Researcher: This site mixes greasy side chains on strands with loops that offer backbone groups and charges, so a binder has to cover nonpolar surface without stranding its polar neighbours. The target is an SSCRP protein from Clavicipitaceae, and the binder is a nanobody, each numbered sequentially along its chain.

Target: MLAIRMLASVAALATATHALTIRNAHVADFRLYGEQGCFADNQGIWTVISEDFAPNECKGLNGYVPRSIRNQDTNPGCTLSFYTDEACSTAGKRDCAPGQCCDSAQGWKAWSMVC

Starting nanobody: EVQLVESGGGLVQTGDSLRLSCAASGSLSDDYWMAWFRQAPGKQRELVARVFHGVIIQYADFAKVRFTISRDTAKQTVYLQMSSLRPEDTAVYYCAVFNGGDLYWGQGTQVTVSS

Predicted complex (target, then binder):
């Protein structure tokens, strides 16, 4: 069960309008690029949170097919992997270490996470 | 502290449309992102759609055709346009904000779709 902190003042407890917080939700960030080399055609950051995956579950990139991905940050003890197909076939699998730029000329189509 | 206010839910009939909105108050980092999740009775909470920092948008498979997420960055507000609603879309819809490694949740807005 998540620990919920009552951060509101006494008056705010009567309103019950506070956002609930799940601390340490972050697992990884990776940035998508339309070209190899993690420079040109920066498409933005995809954040992985704890709710996004089961261990090694095959997850799509929602139609994006980046030709490079920079693993901006991945929590210690977790492994971020990318795949060149939507079925997460092992033939096209690559583990991408924190800080690494991971190229695919044909583009990445899926990801997985295991912690 | 982040506060979230969802609105736009209600009771509608199969085939109807609804537009949900969620406004975040408080100071957010420049790279925050917002999302919609939902929880149907007896099911785990699931992602509906998420607009990451930059131009990356993610939809769950069930939402790709019928739902559209958009945002107003100046107002720190996210919208979910839901079309062709079905009884299986009945759920509490939660706004979420990712900020500083933590995930903040709204109190939820009920959507009920009758046959």
């Amino acid at each position: 069960m998540l620990a919920i902190r009552m951060l509101a003042s006494v008056a705010a407890l009567a309103t019950a309008t506070h956002a609930l917080t799940i601390r340490n939700a972050h697992v990884a960030d990776f940035r998508l690029y339309g070209e190899q080399g993690c420079f040109a055609d920066n498409q933005g950051i995809w954040t992985v949170i704890s709710e996004d995956f089961a261990p090694n579950e095959c997850k799509g990139l929602n139609g994006y097919v980046p030709r490079s991905i920079r693993n901006q940050d991945t929590n210690p003890g977790c492994t971020l992997s990318f795949y060149t197909d939507e079925a997460c076939s092992t033939a096209g699998k690559r583990d991408c270490a924190p800080g690494q730029c991971c190229d695919s000329a044909q583009g990445w189509k899926a990801w997985s996470m295991v912690c | 502290e982040v506060q979230l206010v969802e609105s736009g839910g209600g009771l509608v009939q199969t085939g109807d449309s609804l537009r949900l909105s969620c406004a975040a108050s408080g100071s957010l980092s420049d790279d925050y992102w917002m999302a919609w999740f939902r929880q149907a009775p007896g099911k785990q909470r699931e992602l509906v759609a998420r607009v990451f920092h930059g131009v990356i948008i993610q939809y769950a498979d069930f939402a790709k055709v019928r739902f559209t997420i958009s945002r107003d960055t100046a107002k720190q507000t996210v919208y979910l346009q839901m079309s062709s609603l079905r009884p299986e879309d009945t759920a509490v819809y939660y706004c979420a904000v990712f900020n500083g490694g933590d995930l903040y949740w709204g109190q939820g807005t009920q959507v009920t779709v009758s046959s």

Modeller: Every structure and binding outcome here is computed, and none is measured. Each trial mutates the template, meaning the best nanobody so far.

Researcher: The binder's I56, in CDR2, nestles among target L32, Q43, G44, I45, W46 and Y64, while its CDR3 residue L103 pairs backbones with target I22. Does I56F with L103Y gain affinity?

Modeller: No, predicted affinity falls sharply, and no reliable binding arrangement emerges. A ring may crowd the space around position 56, but either mutation could be responsible.

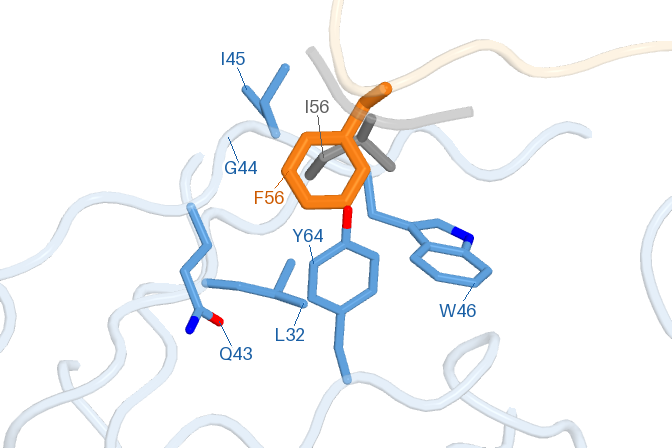
I56F beside target L32, Q43, G44, I45, W46 and Y64, with the old side chain gray, the new one orange and target residues blue. These views use one predicted model apiece and draw its polar contacts as dashes; a bond that most other predictions lack is treated as absent in the text.

Researcher: F52, in CDR2, rests against target W46 and T47. Does F52W leave binding unchanged?

Modeller: No, predicted binding drops steeply, and the nanobody's placement becomes uncertain. Tryptophan is still aromatic, but its double ring may be too large here.

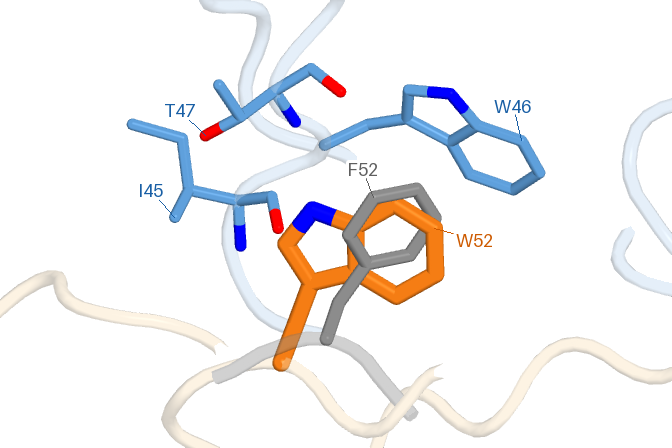
F52W beside target I45, W46 and T47.

Researcher: F52L changes that same contact, and Y59R replaces a CDR2 residue whose backbone hydrogen-bonds to target N62. Would this variant bind better or worse than the template?

Modeller: Far worse, by prediction, with no dependable complex. Leucine may miss the flat ring's packing, though Y59R could also contribute.

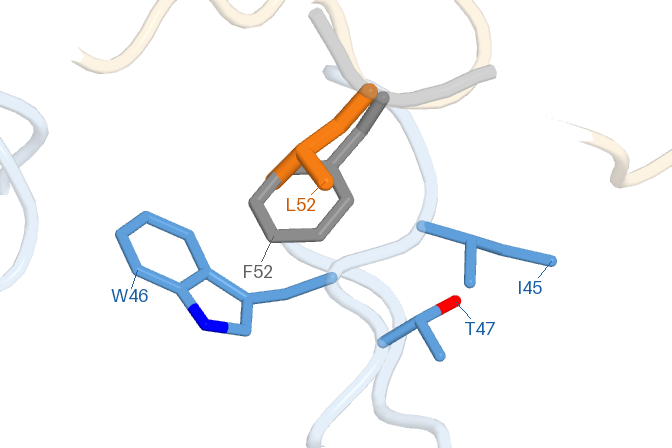
F52L beside target I45, W46 and T47.

Researcher: W33, in CDR1, lies against target T47 and I49 and hydrogen-bonds to T47. Does W33F improve affinity?

Modeller: No, predicted affinity is about the same, so the template keeps W33. Phenylalanine touches both residues without the hydrogen bond, suggesting that packing matters more than that bond.

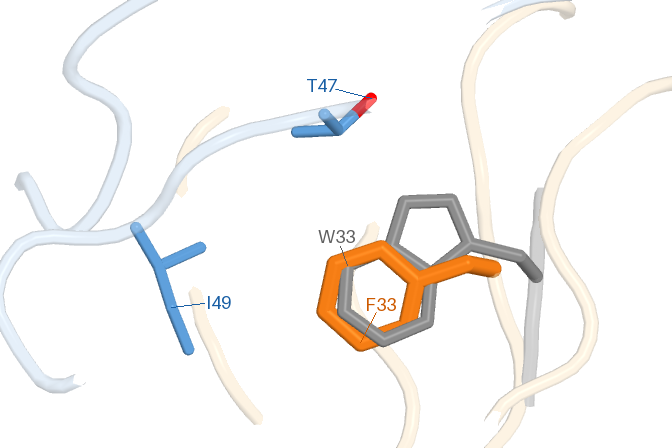
W33F beside target T47 and I49.

Researcher: W33T changes that position too, alongside I57T in CDR2, where the backbone bonds to target Y64. Is binding unchanged?

Modeller: No, modelled binding is much weaker, and the contacts cannot be trusted. Threonine may be too short to cover target T47 and I49, but its effect is entangled with I57T.

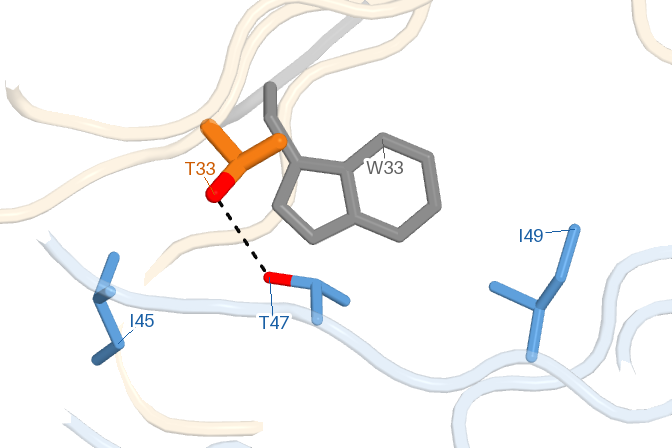
W33T beside target I45, T47 and I49.

Researcher: Q58, in CDR2, touches target W46 and N62, and G101, in CDR3, pairs backbones with target A25 and H26. Is Q58I with G101R better or worse?

Modeller: Better in the prediction, and both enter the template. I58 keeps the same partners, plausibly offering target W46 a more suitable nonpolar surface. R101 keeps the backbone bond to target A25 but not H26.

Elsewhere, binder E1 gains a salt bridge to target R23, and binder F98 and L103 gain packing against target A25 and I22, respectively. Binder W33 and V55 lose their hydrogen bonds. Neither mutation can take sole credit.

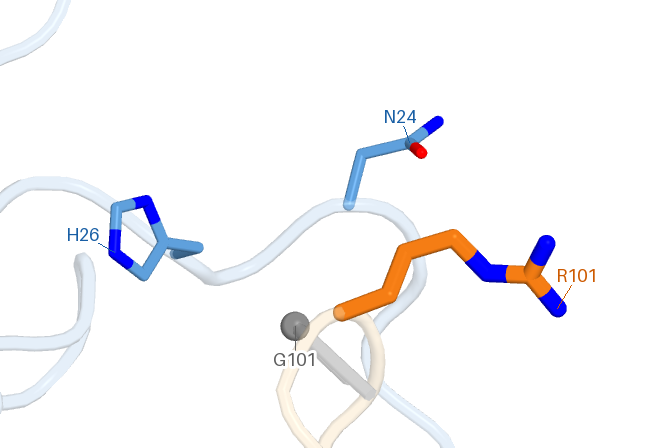
G101R beside target N24 and H26.

Researcher: V55, in CDR2, now only grazes target Q43 and Y64, while Y104, in CDR3, leans on target T21. Does V55G with Y104F gain affinity?

Modeller: Yes, predicted affinity improves, and both carry forward. G55 has no persistent contact, and F104 still meets target T21. The valine side chain and tyrosine hydroxyl seem dispensable, but the contacts do not explain the gain.

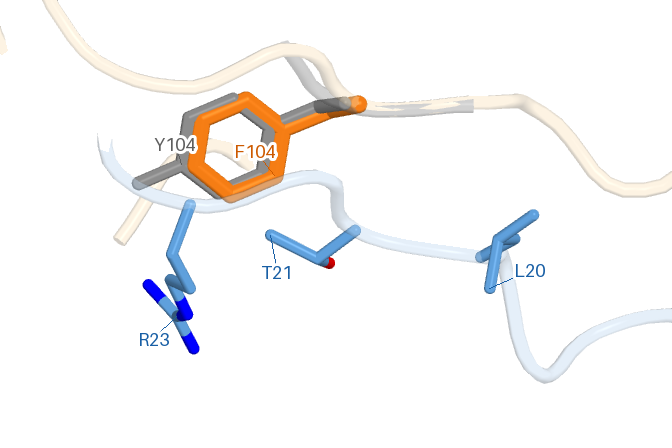
Y104F beside target L20, T21 and R23.

Researcher: F52Y adds a hydroxyl to the ring against target W46 and T47, and L103E replaces a leucine now touching target I22 and I49. Does binding stay the same?

Modeller: No, it is predicted to fall a long way, with no convincing docked arrangement. Burying a charge against isoleucines is probably costly, and the hydroxyl may also fit poorly.

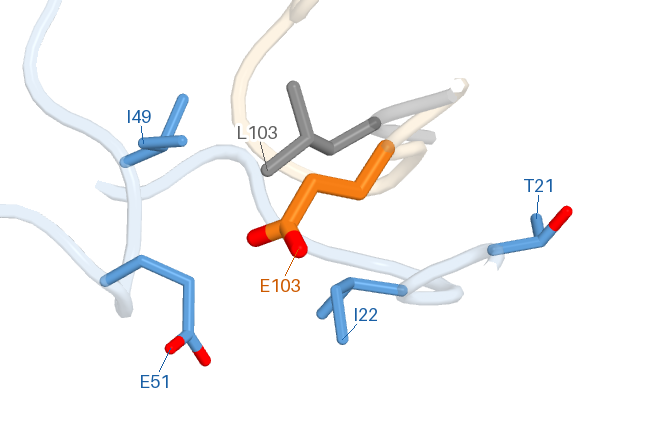
L103E, overlaid on the template's pose, beside target T21, I22, I49 and E51.

Researcher: Would F52I alone, at that contact with target W46 and T47, bind better or worse?

Modeller: Much worse, by prediction, and its position on the target is unresolved. Isoleucine is hydrophobic but branched, so shape seems to matter as well as greasiness.

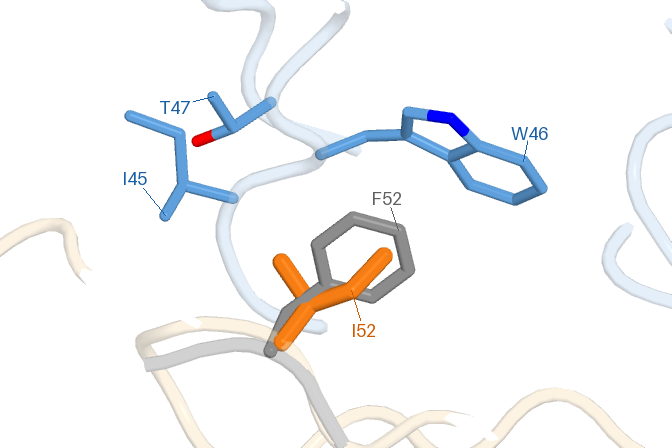
F52I, overlaid on the template's pose, beside target I45, W46 and T47.

Researcher: The template's I58 sits against target W46 and N62. Is I58N a gain-of-affinity mutation?

Modeller: No, it greatly reduces predicted affinity. Asparagine still touches target W46 and even hydrogen-bonds to N62, but binder I56 loses target I45, and binder Q107 loses target T17. The new bond apparently cannot replace isoleucine's nonpolar packing.

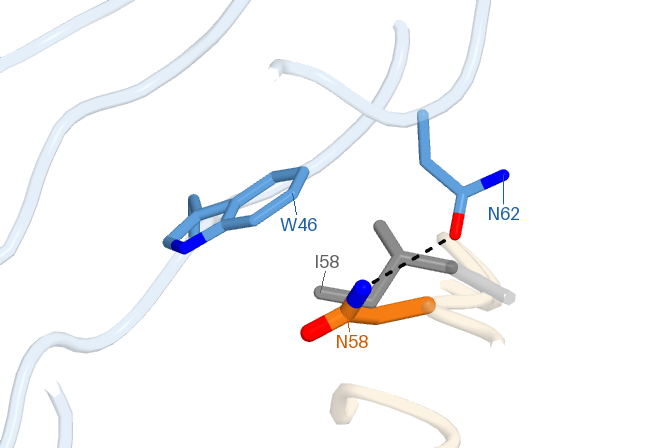
I58N beside target W46 and N62.

Researcher: In the template, CDR1's D31 hydrogen-bonds to target H26, bonds through its backbone to target T47, and lies near the like charge of target D29. Binder I57 has its backbone bond to target Y64. Does D31Y with I57V leave binding unchanged?

Modeller: No, computed binding declines severely, leaving no trustworthy interface. Tyrosine may be too bulky for this polar spot, although I57V is not ruled out.

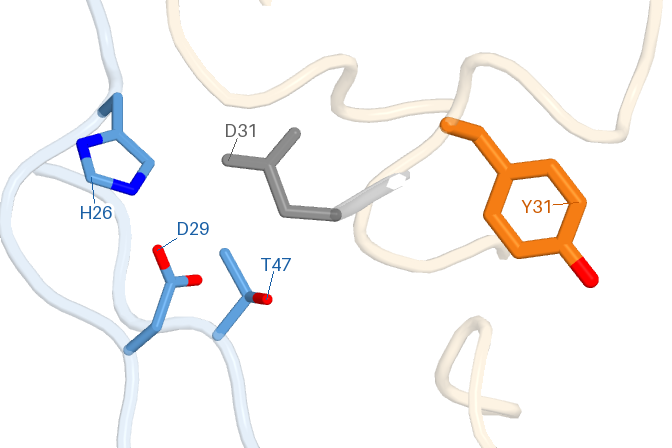
D31Y, overlaid on the template's pose, beside target H26, D29 and T47.

Researcher: R50, in CDR2, forms a salt bridge with target D52, and binder Y59 makes a backbone bond to target N62. Is R50H with Y59L better or worse?

Modeller: Far worse in the model, which cannot place the nanobody reliably. Histidine is shorter and mostly neutral, so it probably sacrifices the salt bridge. Losing the tyrosine may hurt too.

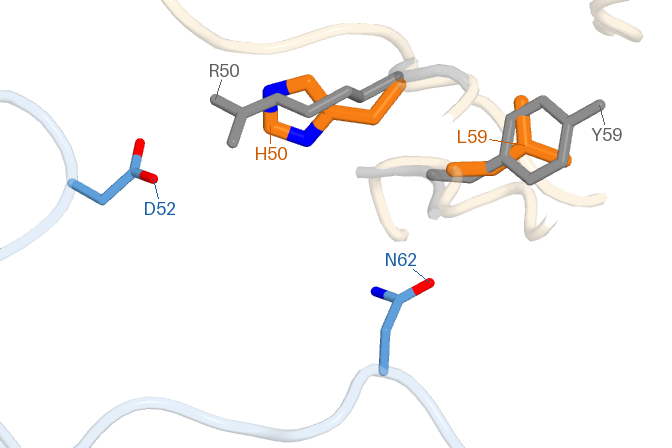
R50H and Y59L, overlaid on the template's pose, beside target D52 and N62.

Researcher: F52G removes the side chain that meets target W46 and T47. Does affinity improve?

Modeller: No, predicted affinity is far lower, with no credible bound geometry. Glycine presumably leaves a gap and loosens the loop. With larger and aliphatic replacements also faring badly, phenylalanine appears to be a close fit.

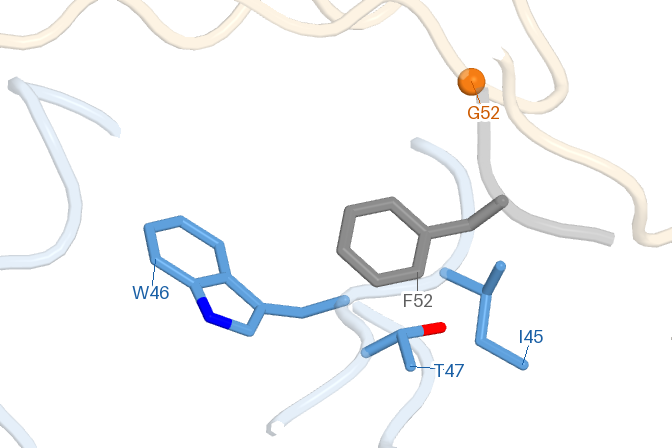
F52G beside target I45, W46 and T47.

Researcher: D31Q changes the residue by target H26, D29 and T47. D102Y, in CDR3, replaces an aspartate that salt-bridges to target R23 and bonds to the backbone of target N24. Together, do they leave binding unchanged?

Modeller: No, predicted binding goes down. Q31 makes no lasting contact, and Y102 lies against target T21 and R23 without either polar link. Binder Y32 picks up target T47, but binder L103 and F104 lose target I49 and T21, respectively. The new packing seemingly fails to repay these losses.

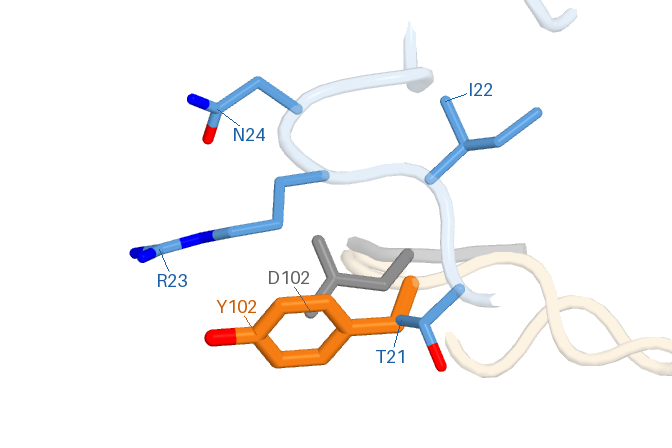
D102Y beside target T21, I22, R23 and N24.

Researcher: Binder L103 pairs backbones with target I22 and presses against I22 and I49. Would L103Q alone bind better or worse?

Modeller: Far worse, by prediction. The nanobody shifts, and glutamine merely brushes target L20, T21, I22, A25, H26 and I49, without the backbone bond. Some contacts form elsewhere, but binder W33 loses target I49 and binder I56 loses target I45. Leucine probably anchors this stretch, consistent with the losses in the tyrosine and glutamate variants.

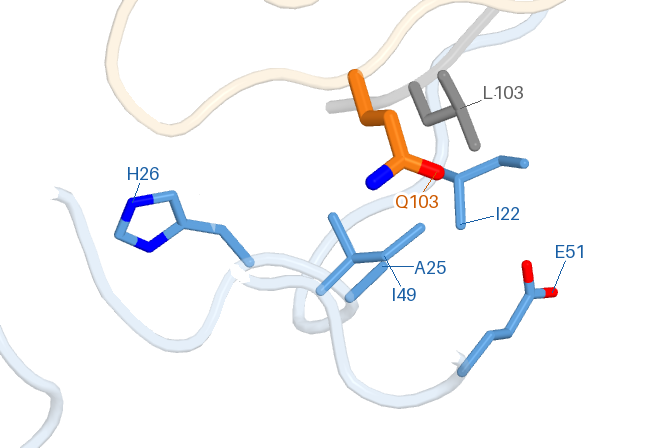
L103Q beside target I22, A25, H26, I49 and E51.

Researcher: Binder I56 occupies the patch around target L32, W46 and Y64, and F98, in CDR3, covers target A25, H26, T47 and I49. Does I56D with F98L gain affinity?

Modeller: No, expected affinity drops heavily, and no clear binding mode remains. Aspartate would put charge into a largely nonpolar patch, and leucine may cover less surface than the ring. Either could account for the loss.

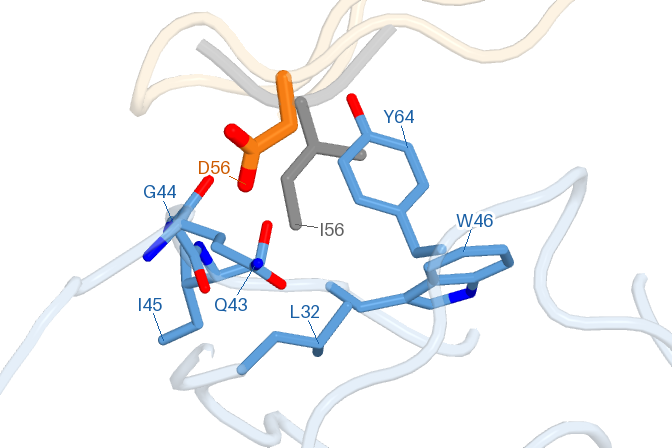
I56D, overlaid on the template's pose, beside target L32, Q43, G44, I45, W46 and Y64.

Researcher: Binder D31 still bonds to target H26 and T47, close to target D29. Does D31N leave binding unchanged?

Modeller: No, predicted binding goes up, and D31N joins the template. N31 keeps the backbone bond to target T47 and hydrogen-bonds to D29 instead of H26. A similarly sized amide likely turns repulsion into attraction. Glutamine, also neutral, makes no such bond in its paired trial, so length may matter.

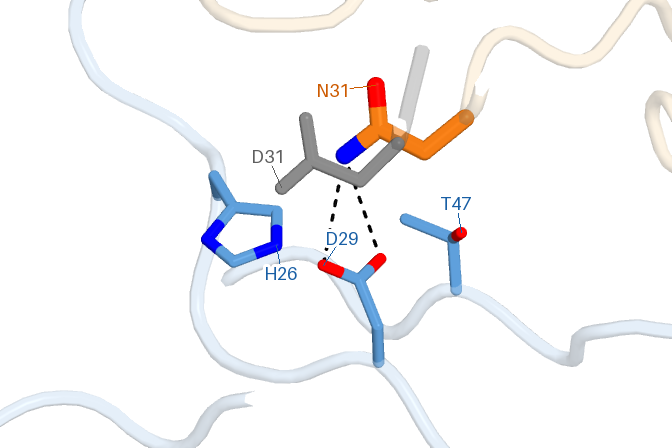
D31N beside target H26, D29 and T47.

Researcher: Which design is best overall?

Modeller: The one carrying D31N, V55G, Q58I, G101R and Y104F. It is predicted to bind far better than the start, with a confidently modelled interface.

Final nanobody: EVQLVESGGGLVQTGDSLRLSCAASGSLSDNYWMAWFRQAPGKQRELVARVFHGGIIIYADFAKVRFTISRDTAKQTVYLQMSSLRPEDTAVYYCAVFNGRDLFWGQGTQVTVSS

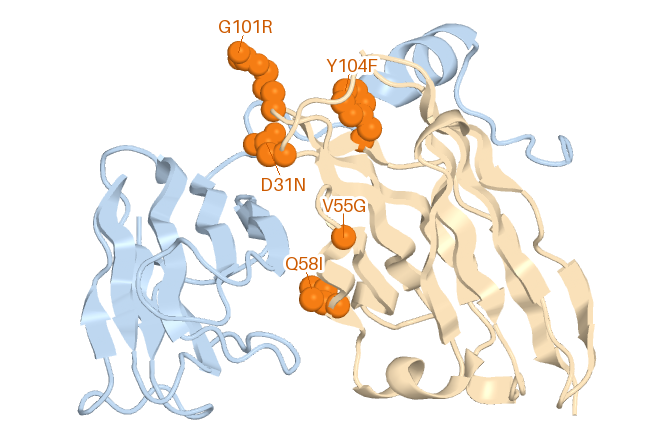
The final complex, with the target pale blue, the binder pale orange and side chains that differ from the start as orange spheres.

Researcher: What does this target want from a binder?

Modeller: The predictions favor closely fitted nonpolar side chains over the target strand bearing W46, T47 and I49. On the binder, that means phenylalanine at 52, isoleucine at 58, leucine at 103, and tryptophan or phenylalanine at 33. Binder I56 and F98 also pack broadly, though the evidence for them comes from paired mutations.

Around that core, they favor matched polar partners: binder N31 with target D29, binder R50 with target D52, and binder E1 and D102 with target R23. Backbone bonds tie binder positions 57 and 59 to target Y64 and N62, and positions 101, 103 and 105 to the target stretch from L20 to A25.

They argue against reshaping binder F52, putting polar side chains at 58 or 103, and leaving a negative charge beside target D29. Less certainly, they also disfavor a charge or ring at 56 and giving up the salt bridges.